# Nanobody designs against 6-carboxy-5,6,7,8-tetrahydropterin synthase

The target is 6-carboxy-5,6,7,8-tetrahydropterin synthase from Jeotgalicoccus.

Target sequence: MNINDVKPPAEFKYFEEQVTIHKHFSFICDNRIFFSNTAFKDLKNHHYSFSIEISSPVNALGLATDFHLIDKIYDEEIGIKLDNCLLNETLPEMNTTAENISYWLFEELSARLPENDVLLKVTLYENPRQGVTITKQMTLHKFT

Starting nanobody, numbered sequentially along the chain: EVQLVESGGGLVQAGGSLRLSCVASGIDEGLPFLAWYRQPPGNERDWVATIAHFVIIYADSVKGRFTVSRDNAKNTLYLQMNSLEPEDTATYYCWDKLEGIWGQGTLVTVSS

All structures and binding effects described here are computed, and none is measured.

Design 1. The starting nanobody is the first reference, and its CDR3 receives L98→V and E99→K. L98 packs on target F106 and hydrogen-bonds through its backbone to target K136, while E99 lies against target L140 and bonds to the backbone of H141. Predicted affinity falls far below the reference. Both bonds and the F106 contact disappear. Valine may be too short to reach the ring, and lysine puts positive charge near target K136.

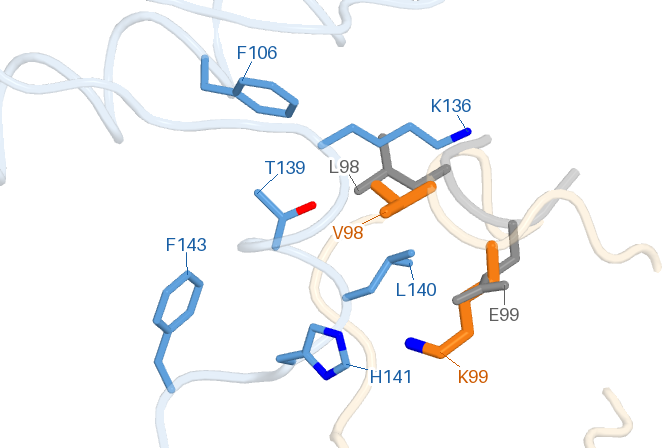
L98→V and E99→K near target F106, K136, L140 and H141, with old side chains gray, new ones orange and target residues blue. Throughout, dashed lines are the polar contacts of just the one model drawn; the discussion ignores those that don't recur across predictions.

Design 2. The changes are G30→E in CDR1 and F54→I in CDR2. The G30 backbone bonds to target H141, and F54 packs on target P92, M94, Y103, W104 and E107. The pair is predicted to reduce affinity. E30 only grazes target K142, and I54 packs on just Y103 and W104, suggesting that it covers this largely hydrophobic patch less well than a ring.

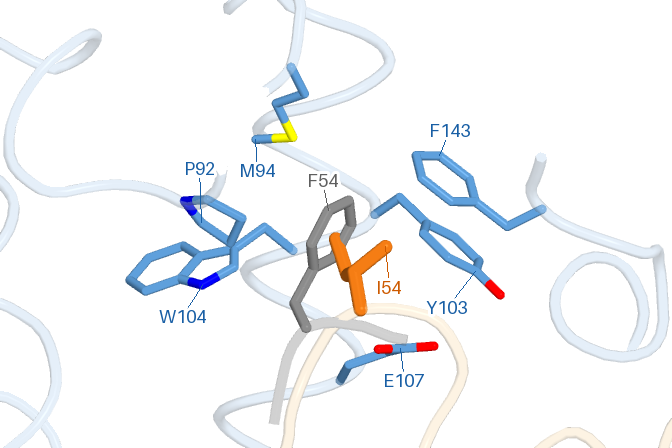
F54→I beside target P92, M94, Y103, W104 and E107.

Design 3. F33→I in CDR1 accompanies A52→T in CDR2. F33 rests on helical target residues E107, S110 and A111, and A52 on E107. With these changes, modelled binding appears enhanced, and this design becomes the reference. I33 packs on A111, and T52 lightly meets E107, E108 and A111. Elsewhere, binder H53 packs on target E107 and binder E99 gains a salt bridge to target K136. A smaller residue at 33 may let the loops settle against the helix, though either change could be responsible.

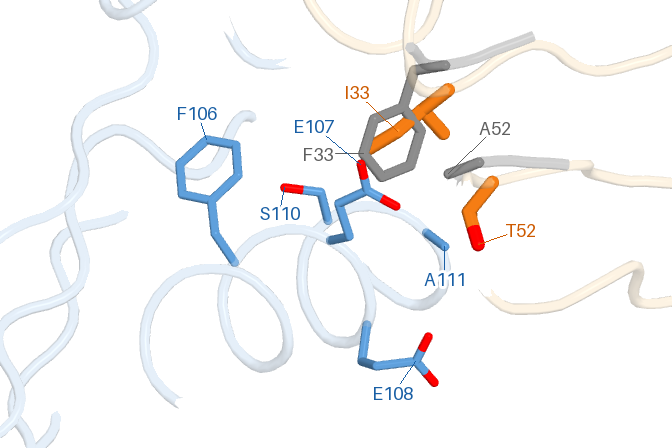
F33→I and A52→T facing target E107, E108, S110 and A111.

Design 4. G30→V is combined with I57→P in CDR2. G30 now has no steady target contact, while I57 packs on target R112. Interaction with the target is expected to be disfavoured. V30 reaches target H141, but P57 loses R112. Proline probably cannot reach along the arginine side chain, and it may also strain the backbone.

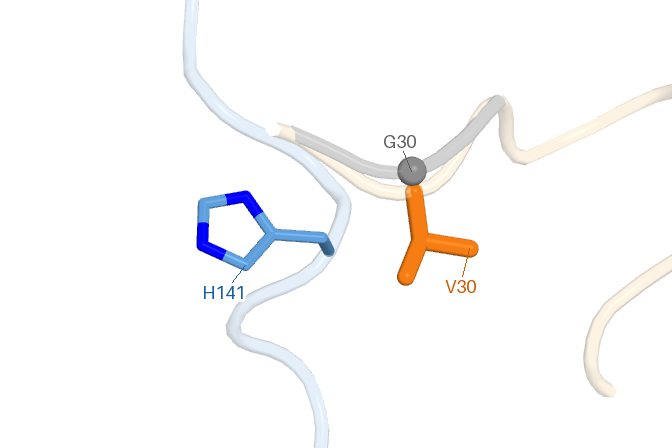
G30→V next to target H141.

Design 5. The changes are P32→A in CDR1 and I57→H, replacing residues that pack on target L140 and R112, respectively. Computed affinity declines sharply from the reference. A32 has no steady contact, H57 merely brushes R112, and binder E99 loses its salt bridge. Removing proline may loosen CDR1, and histidine may suit the arginine's hydrocarbon stem less well than an aliphatic group.

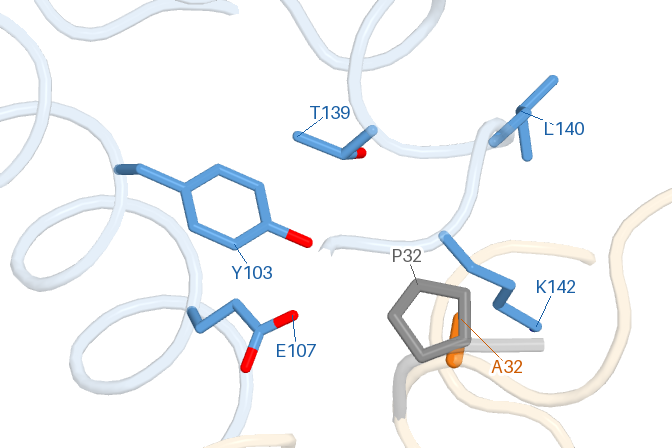
P32→A with target Y103, E107, T139 and L140.

Design 6. F54→N and I57→E alter CDR2, where F54 covers target P92, Y103, W104, E107 and F143, and I57 meets target R112. The pair is predicted to be strongly affinity-reducing. The nanobody cannot be placed on the target with confidence, so its contacts are unknown. Losing hydrophobic surface at both positions plausibly outweighs any attraction between glutamate and R112.

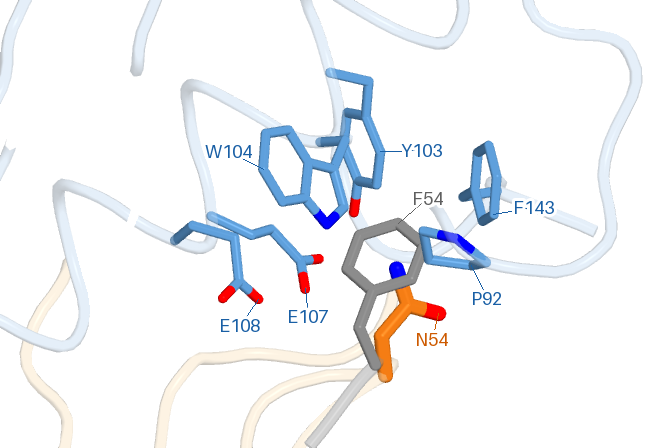
F54→N laid onto the reference pose, near target P92, Y103, W104 and F143.

Design 7. T50→M in CDR2 is paired with E99→D. T50 touches target A111, and E99 forms the salt bridge to target K136. In this variant, predicted binding appears diminished. M50 still packs on A111, but D99 has no steady partner, presumably because aspartate is too short. Binder K97 also trades a backbone partner, target D117, for S110.

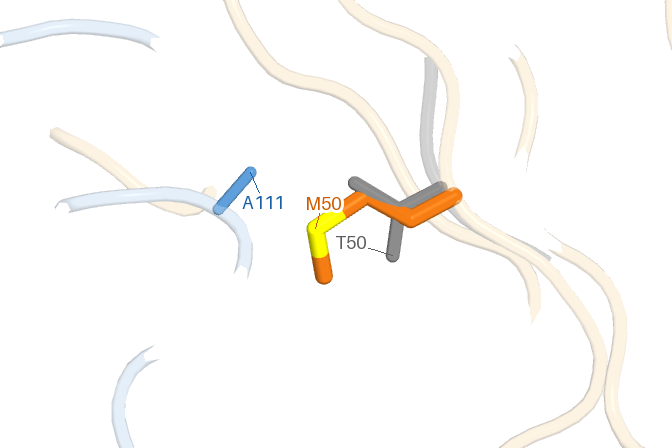
T50→M beside target A111.

Design 8. F54→V comes with K97→Y in CDR3. F54 sits on the target's aromatic patch, while K97 packs on target S110 and bonds to the backbone of loop residues L113, P114 and D117. Interaction is expected to be heavily disfavoured. No reliable pose emerges. Valine offers little area, and tyrosine cannot mimic an ammonium group donating bonds to several backbone carbonyls, so both changes are suspect.

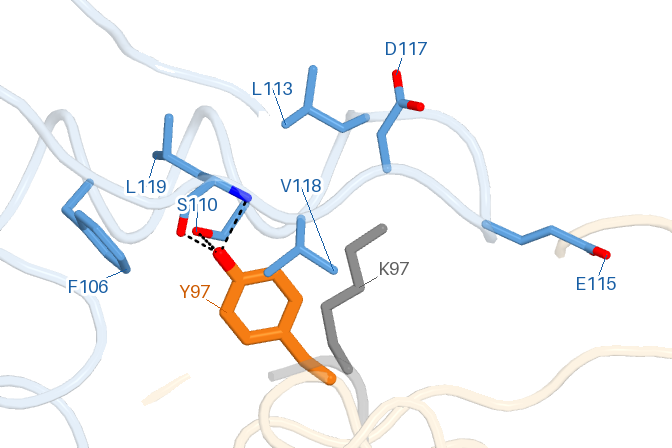
K97→Y among target S110, L113, E115 and D117.

Design 9. The changes are P32→Y and T50→M, at residues that touch target L140 and A111, respectively. Predicted affinity drops well below the reference. M50 keeps A111, but Y32 only skims target H141. Binder I33 loses A111, the E99 salt bridge breaks, and binder V2, I27 and L31 find new contacts. This reshuffling suggests that tyrosine displaces CDR1, although M50 may contribute.

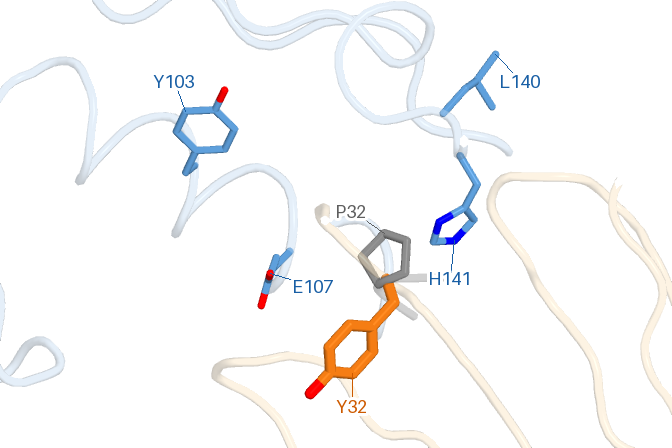
P32→Y near target Y103, E107, L140 and H141.

Design 10. G30→D accompanies H53→D in CDR2. G30 has no steady partner, whereas H53 hydrogen-bonds to target Y103 and E107. The computed effect is affinity-reducing. D30 hardly reaches target H141. D53 keeps the Y103 bond and a backbone bond to E107, but places its negative charge beside that glutamate, where repulsion is likely. The E99 salt bridge is also lost.

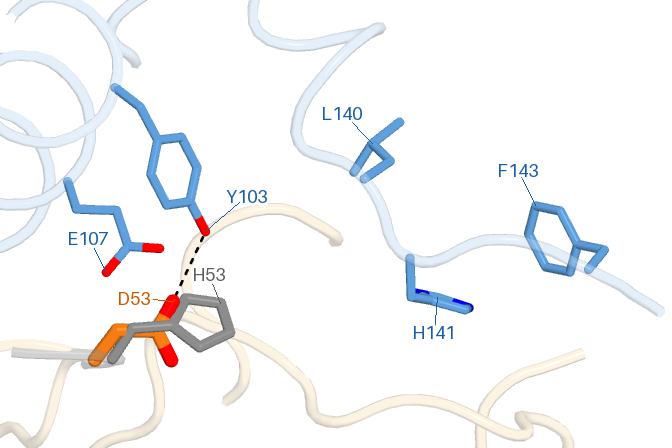
H53→D beside target Y103, E107 and F143.

Design 11. G30→E is paired with L98→T. G30 is free of steady contacts, and L98 packs on target F106 with a backbone bond to K136. Modelled binding appears weaker with these changes. E30 finds no partner. T98 keeps the bond but touches target L140 instead of F106, and the E99 salt bridge disappears. As with valine, a short branched side chain seems unable to reach the ring.

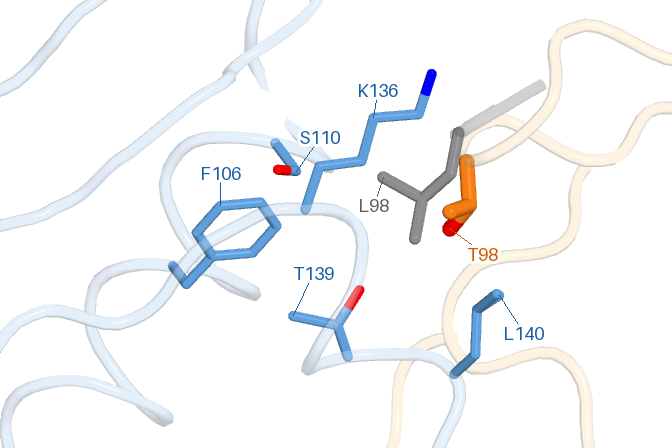
L98→T with target F106, K136 and L140.

Design 12. P32→R and K97→D replace the proline on target L140 and the lysine bonded to the backbone of target L113, P114 and D117. Interaction is predicted to be strongly disfavoured. The model gives no dependable placement. Aspartate cannot donate those bonds and would face the acidic target E115 and D117, while arginine may disturb the shape of CDR1.

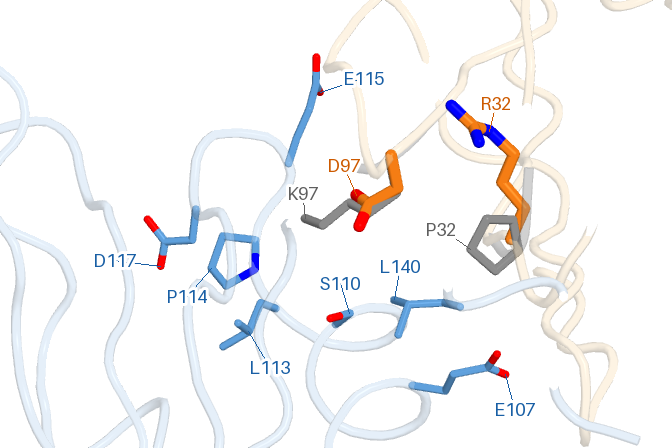
K97→D and P32→R laid onto the reference pose, near target L113, P114, D117 and L140.

Design 13. V55→S and I57→L both lie in CDR2. V55 makes only glancing contact with target E108 and R112, and I57 packs on R112. Predicted affinity improves on the reference, and this design takes its place. S55 hydrogen-bonds to E108, and L57 retains R112. A hydroxyl probably suits the carboxylate better than valine does, though leucine may share the credit. The gain comes despite the loss of the E99 salt bridge.

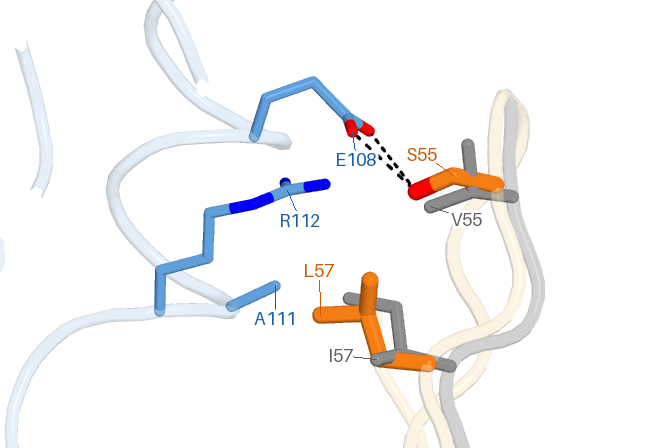
V55→S and I57→L against target E108, A111 and R112.

Design 14. CDR1 receives D28→T and I33→V. D28 has no steady contact, and I33 now packs on target E107, S110 and A111. The pair is computed to be roughly affinity-neutral, so the reference stays. T28 remains unengaged and V33 touches only A111. Binder H53 loses its bond to target Y103, while binder P32 gains packing on E107, which may compensate.

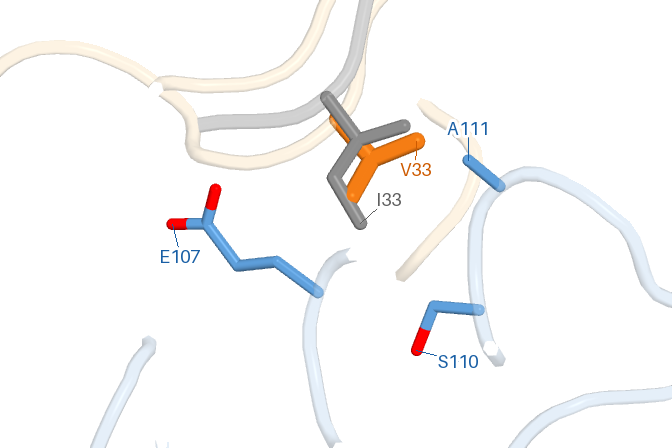
I33→V facing target E107, S110 and A111.

Design 15. D28→S is combined with I33→F, which restores the starting residue. D28 is unengaged, and I33 lies on target E107, S110 and A111. Here predicted binding appears greatly diminished. S28 has no steady partner and F33 touches the same residues as isoleucine, so the contacts do not explain the drop. Together with design 3, it hints that a ring is too bulky here, but neither design isolates position 33.

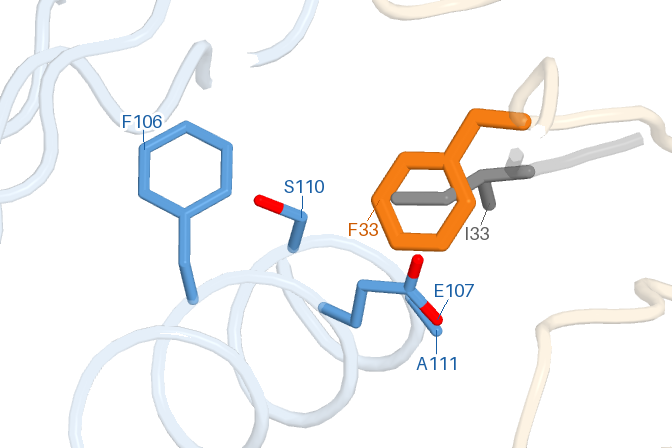
I33→F near target F106, E107, S110 and A111.

Design 16. The changes are P32→I and F54→I. P32 lightly touches target Y103, E107 and T139, and F54 spans target P92, Y103, W104, E107, E108 and F143. Interaction is expected to be markedly disfavoured. I32 has no steady contact, I54 keeps only P92, W104 and E108, and binder H53 loses its Y103 bond. Reduced coverage of the aromatic patch and a less rigid CDR1 may both contribute.

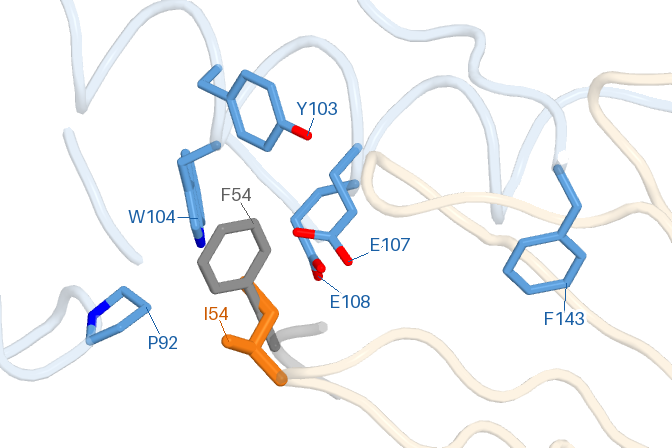
F54→I beside target P92, Y103, W104 and F143.

The best design overall is design 13, which carries F33→I, A52→T, V55→S and I57→L. It is predicted to bind far better than the starting nanobody, with a confidently modelled interface.

Final sequence: EVQLVESGGGLVQAGGSLRLSCVASGIDEGLPILAWYRQPPGNERDWVATITHFSILYADSVKGRFTVSRDNAKNTLYLQMNSLEPEDTATYYCWDKLEGIWGQGTLVTVSS

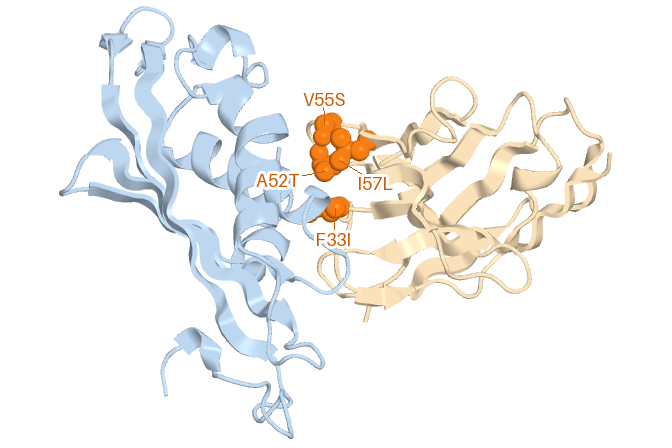
The final complex, with the target pale blue, the binder pale orange and the side chains that differ from the start as orange spheres.

The predictions favour a binder that covers the target helix from Y103 to R112 and grips the loop after it. Since changes come in pairs, the preferences of individual positions are inferences. In CDR2, they favour aromatic F54 on target P92, Y103, W104 and F143, with H53 bonding to target Y103 and E107. Small hydroxyl residues at 52 and 55 suit target E108, and leucine or isoleucine at 57 suits target R112. In CDR1, isoleucine or valine at 33 fits against target A111. In CDR3, K97 supplies bonds to the backbone of target L113, P114 and D117, and L98 has the length to reach target F106. Binder W95 and framework W102 add packing on target E115.

The predictions disfavour smaller, non-aromatic residues at binder position 54, acid at 53, loss of the lysine at 97, short side chains at 98 and probably phenylalanine at 33. Every design that replaces G30, P32, T50 or E99 also fares worse, so these are best kept, although the E99 salt bridge itself appears dispensable.